# Variants of a minibinder against excinuclease ABC subunit B

The target is excinuclease ABC subunit B from Rhodobacterales.

Target sequence: MLKHLALPALAILAACATPQEQCINTASNQVRTMQALISTTQGNIDRGYAIHRSQEPYEVIDVCYDADDNPYNCFHTEYRTKETPVTIDVAEERRKLAQLKRRLPAERRKMDAAITNCRIQFPE

Starting binder sequence: MTEKEKREFADVFIDYYLKQGAKGLLSEKDVEDGIKLANYMIENMGGNFSPELLEKIKSMSEEERQEFMKEMLKDSDVKDIIKEMYLKD

Modelled complex:
């Protein structure tokens, strides 16, 4: 009986994008955007409202040093995400969801064809 | 305008905005706003959309369609429509 299997660590880091990877990334952008919008739109429907995200500045007390290394209180600005509910028209949100979902299969096929062409044009 | 024609025009606008987003020219939010604008115009300004225009658009290459849509959406009336659309909410 096999009692132990050592699984290799998977490194999913790309330090620099090759021409093939750039081609594939470009070919995938539209489907990626559609999937993100579908996810956002479905979430809005499930909640009944949309979420507006913005960056809110706030002041943080810090310790600074003058030229003689004497400490003094100073401030720096940091940012936090602020989420605000926004009313939606649920019927319009459902229409948008349907439009995106209806288009997605065809766009996936176009993306798959474009990715295949990327590998032909830029073999590894 | 029939429901089929509305769907086909919506697809043209949505394709335009998605492609602009894919090129990095529009943020995800800008694409979402563009889709909302398209649906608003189709539901409220349908008299400006004819089957002849739709067939003309379908005969265009991708590059021709992108330029045509860009020129059509450049009109200053689009800014007023956007204001009305968001005030209606």

All structures here are predicted, and the effect of each replacement is inferred from the modelled interface rather than measured.

## Step 1: V31Y

V31Y leaves the design a much weaker predicted binder than the starting sequence. V31, in the binder's second helix, rests against the target's L37, while the tyrosine variant has no reliably modelled binding mode. A compact aliphatic side chain suits a leucine neighbour, and the large phenol ring probably does not fit the same space.

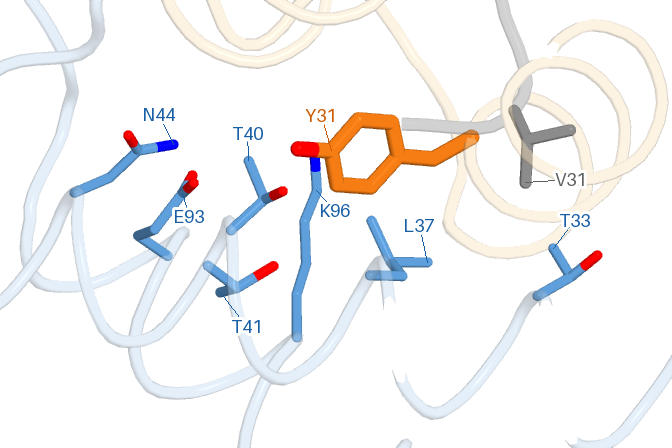
V31Y, with the old side chain in gray, the new one in orange and target residues, including T33, L37 and T40, in blue. In every panel, a dashed line is a polar contact in that particular model; a bond that most other predictions lack is treated as absent in the text.

## Step 2: I14R

Predicted affinity after I14R is sharply reduced. I14, in the binder's first helix, lies against Q99 and R103 of the target, whose polar tips sit on hydrocarbon stems that an isoleucine can cover. With arginine, the binder cannot be placed with confidence, plausibly because that packing gives way to a positive charge beside R103.

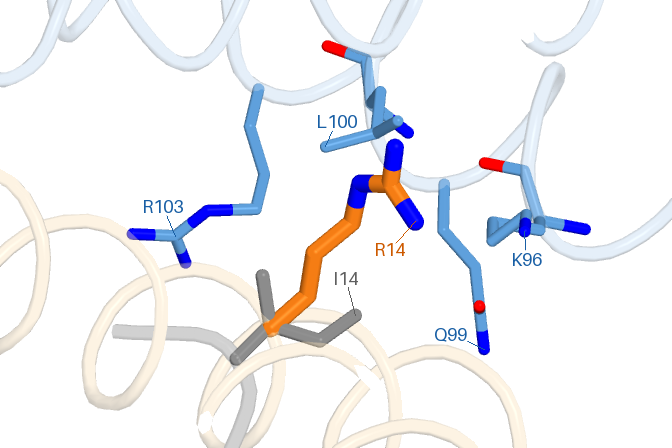
I14R laid onto the starting design's pose, with target residues K96, Q99, L100 and R103.

## Step 3: K36L

Incorporating K36L is expected to reduce affinity greatly. The binder's K36, in helix 2, has no consistent partner on the target in the starting complex, yet leucine here leaves the docking uncertain. The contacts do not explain this loss.

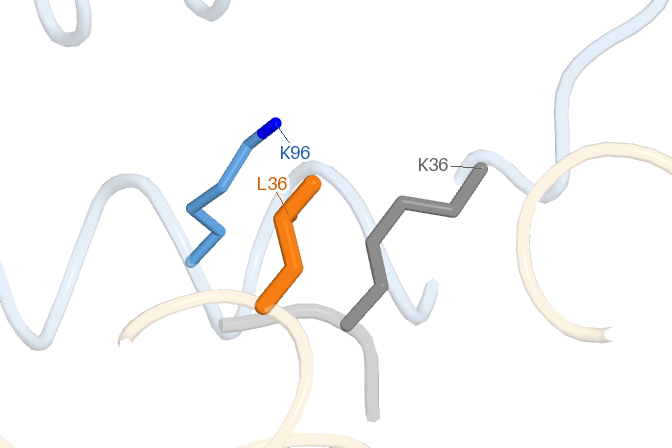
K36L beside the target's K96.

## Step 4: A10K

With A10K in place, the binder is predicted to fall far short of the current lead, which is still the starting sequence. A10, in helix 1, only grazes the target's Q99, and the lysine variant yields no dependable complex. Extra positive charge could be unwelcome near a basic stretch of the target, but so slight a contact offers no firm explanation.

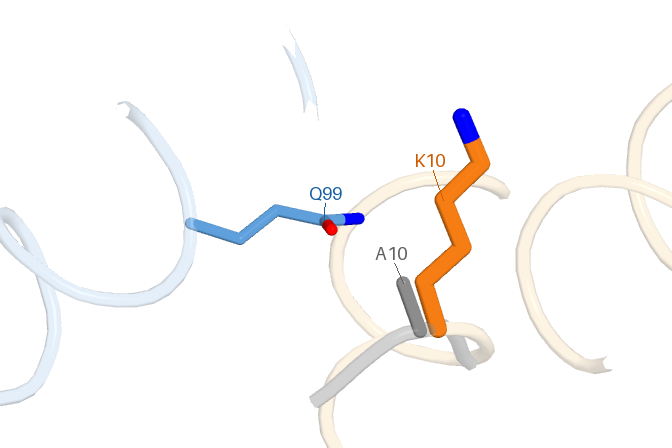
A10K on the starting design, beside the target's Q99.

## Step 5: I14A

Carrying I14A, the modelled complex appears far less stable than that of the current lead. Alanine removes most of the side chain that meets the target's Q99 and R103, and the binder no longer settles into a clear position. Since this replacement adds no charge, it suggests that the hydrophobic bulk of isoleucine matters in itself.

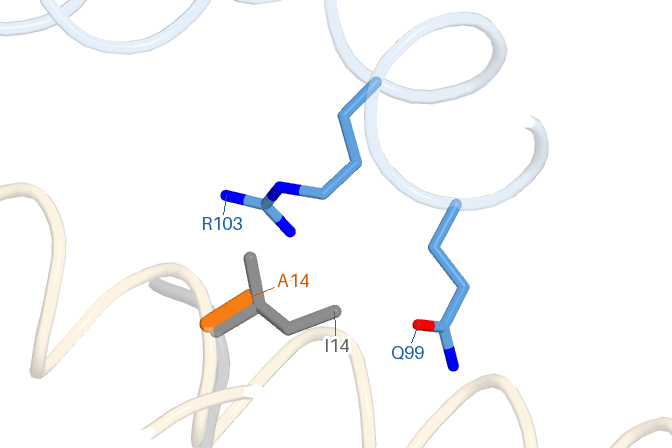
I14A laid onto the starting design's pose, with target residues Q99 and R103.

## Step 6: E43M

Following E43M, the complex is predicted to be much less stable. The binder's E43, in helix 2, lies against the target's R95, and with methionine the binding mode becomes uncertain. No salt bridge is modelled for this glutamate, but its negative charge may still complement the basic surface in a way that methionine cannot.

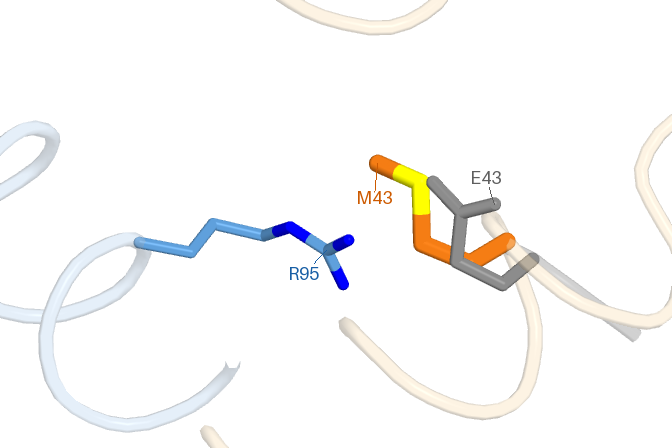
E43M laid onto the starting design's pose, with the target's R95.

## Step 7: E28F

E28F makes for a weaker predicted binder, though the drop is smaller than in the preceding steps. E28, in helix 2, lightly brushes the target's T33, A36 and L37. An aromatic ring might seem suited to that partly hydrophobic patch, but no convincing arrangement emerges for the variant. The position may be too exposed to bury a phenylalanine.

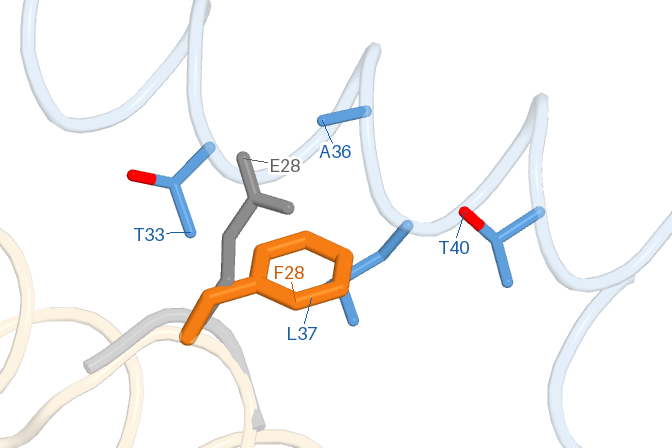
E28F with target residues T33, A36, L37 and T40.

## Step 8: N39D

Computed affinity falls steeply after N39D. The binder's N39, in helix 2, forms a hydrogen bond with the target's Q99, whereas the aspartate variant cannot be docked reliably. Aspartate is nearly the same shape, but its side chain is charged and cannot donate a hydrogen bond. Either difference could matter, particularly with the target's acidic E92 nearby.

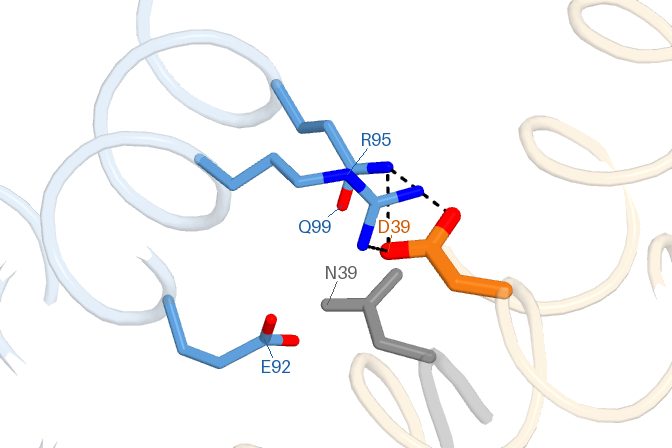
N39D with target residues E92, R95 and Q99.

## Step 9: R7L

Incorporating R7L is predicted to cut affinity severely. R7, in the binder's first helix, lies against the target's R102, and leucine leaves the complex poorly defined. Arginines can stack despite their like charges, and a shorter leucine may be unable to reach the same partner. The starting sequence remains the current lead.

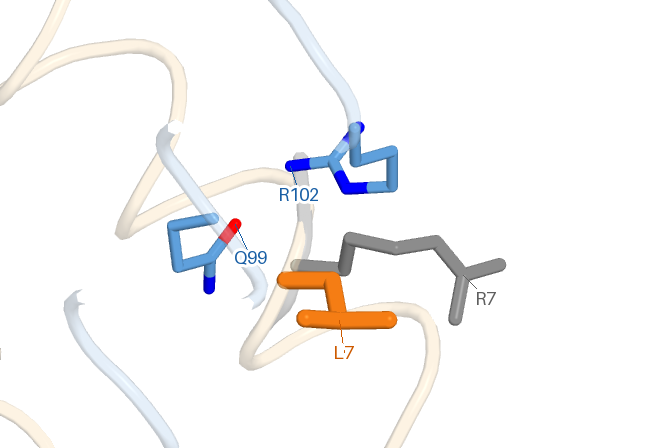
R7L with target residues Q99 and R102.

## Step 10: E32L

With E32L in place, the binder is predicted to outbind the current lead. E32, in helix 2, forms a salt bridge with the target's K96 but also sits near the like charge of E93. Leucine gives up the bridge and packs against the target's L37 and K96, while the binder's E28 gains packing and a hydrogen bond with the target's T40.

The benefit probably comes from exchanging mixed electrostatics for hydrophobic contact, perhaps helped by the closer fit of E28. E32L is carried forward.

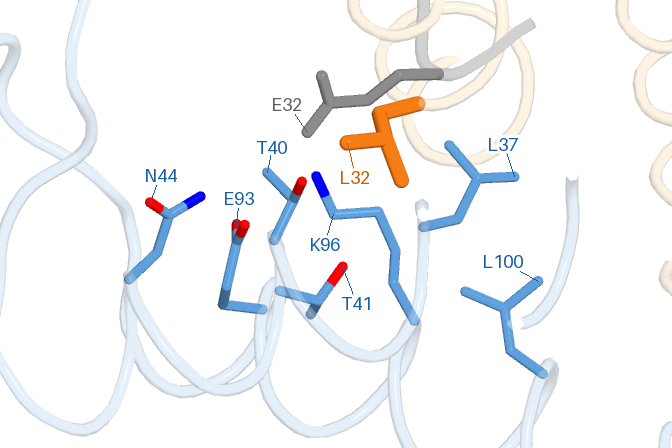
E32L among target residues including L37, T40, E93 and K96.

## Step 11: I14N

Carrying I14N, the predicted complex appears far less stable than that of the current lead. Where the binder's isoleucine covers the target's Q99 and R103, asparagine only skims Q99. Charged, small and polar substitutes have now all fared badly here, which points to a need for a sizeable nonpolar side chain.

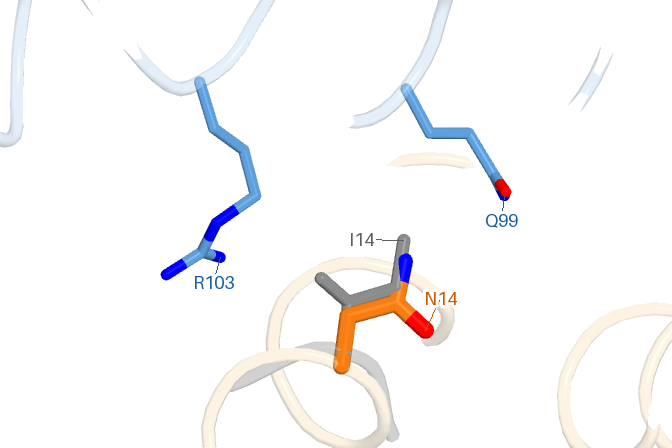
I14N with target residues Q99 and R103.

## Step 12: L18I

Following L18I, the modelled complex is more stable. In the current lead, L18 of helix 1 touches the target's M34 but lacks the Q30 contact seen in the starting complex. Isoleucine meets both. The two side chains are isomers, so the gain likely reflects shape, with branching nearer the backbone suiting this spot. L18I joins E32L in the current lead.

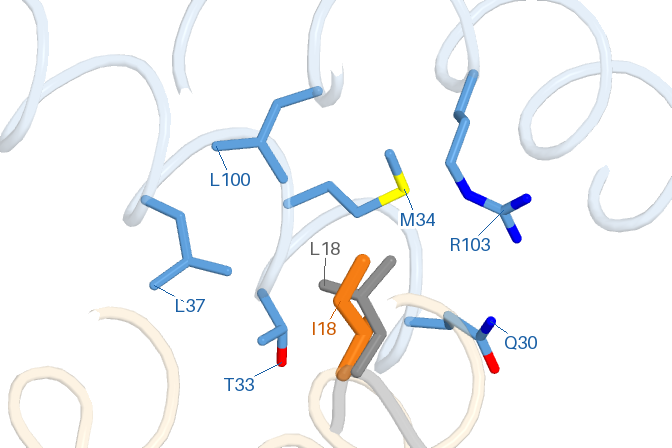
L18I among target residues including Q30, T33, M34 and L37.

## Step 13: I35L

I35L leaves the design a weaker predicted binder. I35, in helix 2, rests on the target's K96, and leucine keeps that contact while also reaching L100. The contacts alone do not account for the decline, although isoleucine may fit more snugly. Touching an extra residue is no guarantee of a better interface, and I35 stays.

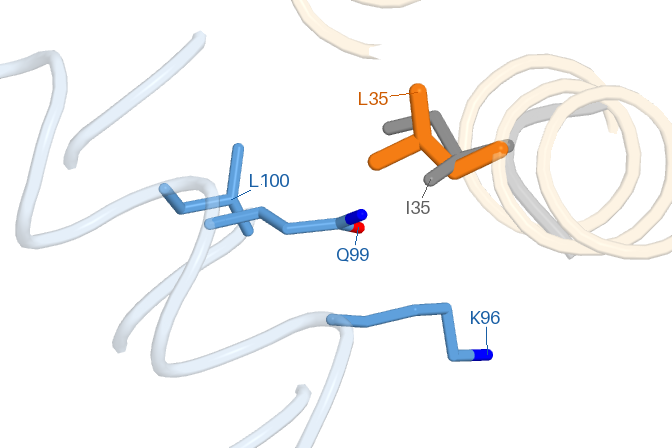
I35L with target residues K96, Q99 and L100.

## Step 14: A10K

Predicted affinity is improved after A10K, now made alongside E32L and L18I. Alanine and lysine alike make only glancing contact with the target's Q99 from helix 1, so no new interaction explains the gain.

The same replacement is strongly unfavorable in step 4, so its effect evidently depends on the rest of the binder. These steps do not separate the role of E32L from that of L18I in the reversal. A10K is carried forward.

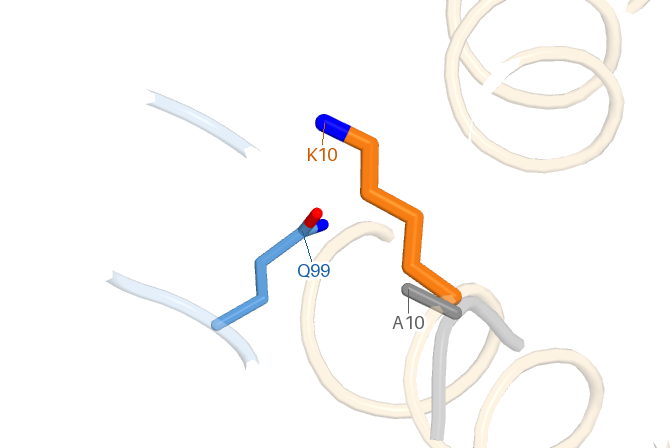
A10K on the design carrying E32L and L18I, beside the target's Q99.

## Step 15: I18V

Incorporating I18V is not expected to alter affinity appreciably. Valine keeps the contacts with the target's Q30 and M34, and the binder's D11 gains packing against the target's R103. Valine and isoleucine both branch at the beta carbon, consistent with shape mattering more than size here. The current lead retains I18.

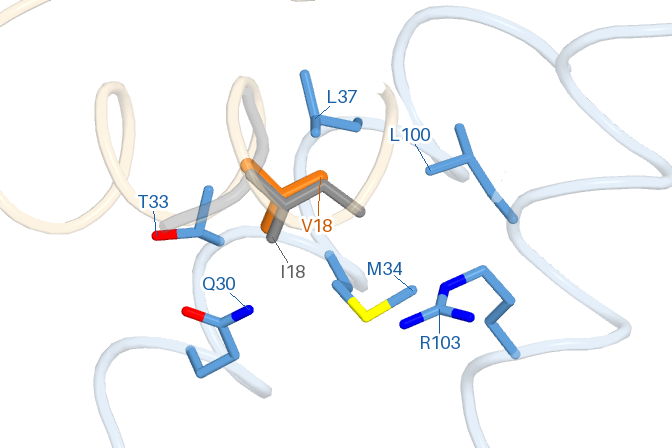
I18V among target residues including Q30, M34 and R103.

## Step 16: D11K

With D11K in place, the binder is predicted to underperform the current lead by a wide margin. D11, in helix 1, forms salt bridges with both R102 and R103 of the target, and the lysine variant finds no trustworthy position. Reversing the charge presumably turns attraction to the two arginines into repulsion. D11 stays.

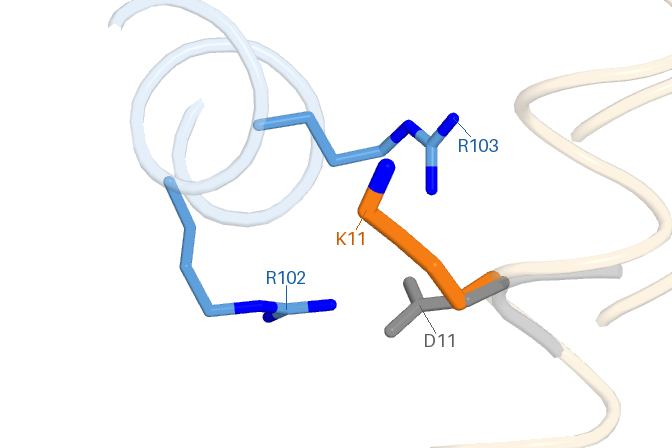
D11K laid onto the current lead's pose, with target residues R102 and R103.

## Step 17: L32S

Carrying L32S, the modelled complex appears about as stable as that of the current lead. The binder's L32 now rests on the target's L37 alone, and serine trades that packing for a hydrogen bond to K96. The binder's E28 also loses its packing against the target's T40.

That a small polar residue matches leucine suggests the gain in step 10 may owe more to removing a negative charge near the target's E93 than to adding hydrophobic surface. L32 is retained.

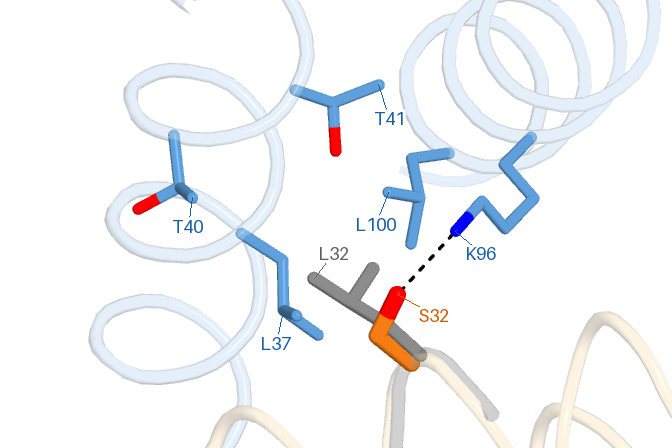
L32S among target residues including L37, T40 and K96.

## The design with A10K, L18I and E32L

The best design in the series carries A10K, L18I and E32L. It is predicted to bind far better than the starting sequence, and its interface is modelled with confidence.

Final binder sequence: MTEKEKREFKDVFIDYYIKQGAKGLLSEKDVLDGIKLANYMIENMGGNFSPELLEKIKSMSEEERQEFMKEMLKDSDVKDIIKEMYLKD

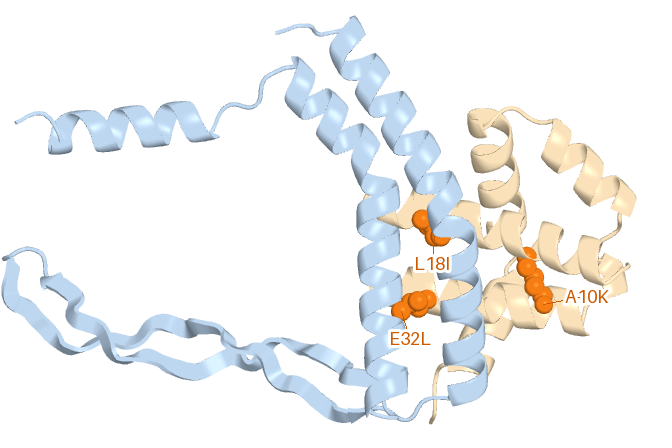
The whole final complex, with the target in pale blue, the binder in pale orange and the side chains changed by A10K, L18I and E32L as orange spheres.

## What this target wants from a binder

On the binder's first helix, the predictions favor acidic residues facing the target's arginines: D11 pairs with R102 and R103, and D15, which is never varied, pairs with R103. They also favor a bulky nonpolar residue at binder position 14, with isoleucine covering the target's Q99 and R103, and a beta-branched isoleucine or valine at 18 against Q30 and M34. Lysine at 10 is favored with E32L and L18I present, but not on the starting sequence.

On the second helix, they favor a compact valine at 31 against the target's L37, isoleucine at 35 against K96, and asparagine at 39, which hydrogen-bonds to E92 and Q99 in the final model. Position 32 does best uncharged, as either leucine or serine. The binder's E28 and K36 make little contact at first but meet the target's T40 and E92, respectively, in the final complex.

The predictions argue against positive charge at binder positions 11 and 14, a small or polar residue at 14, acids at 32 and 39, aromatic rings at 28 and 31, and leucine at 18 or 35. Hydrophobic replacements of the binder's charged R7, K36 and E43 are also disfavored, although each is tested only on the starting sequence.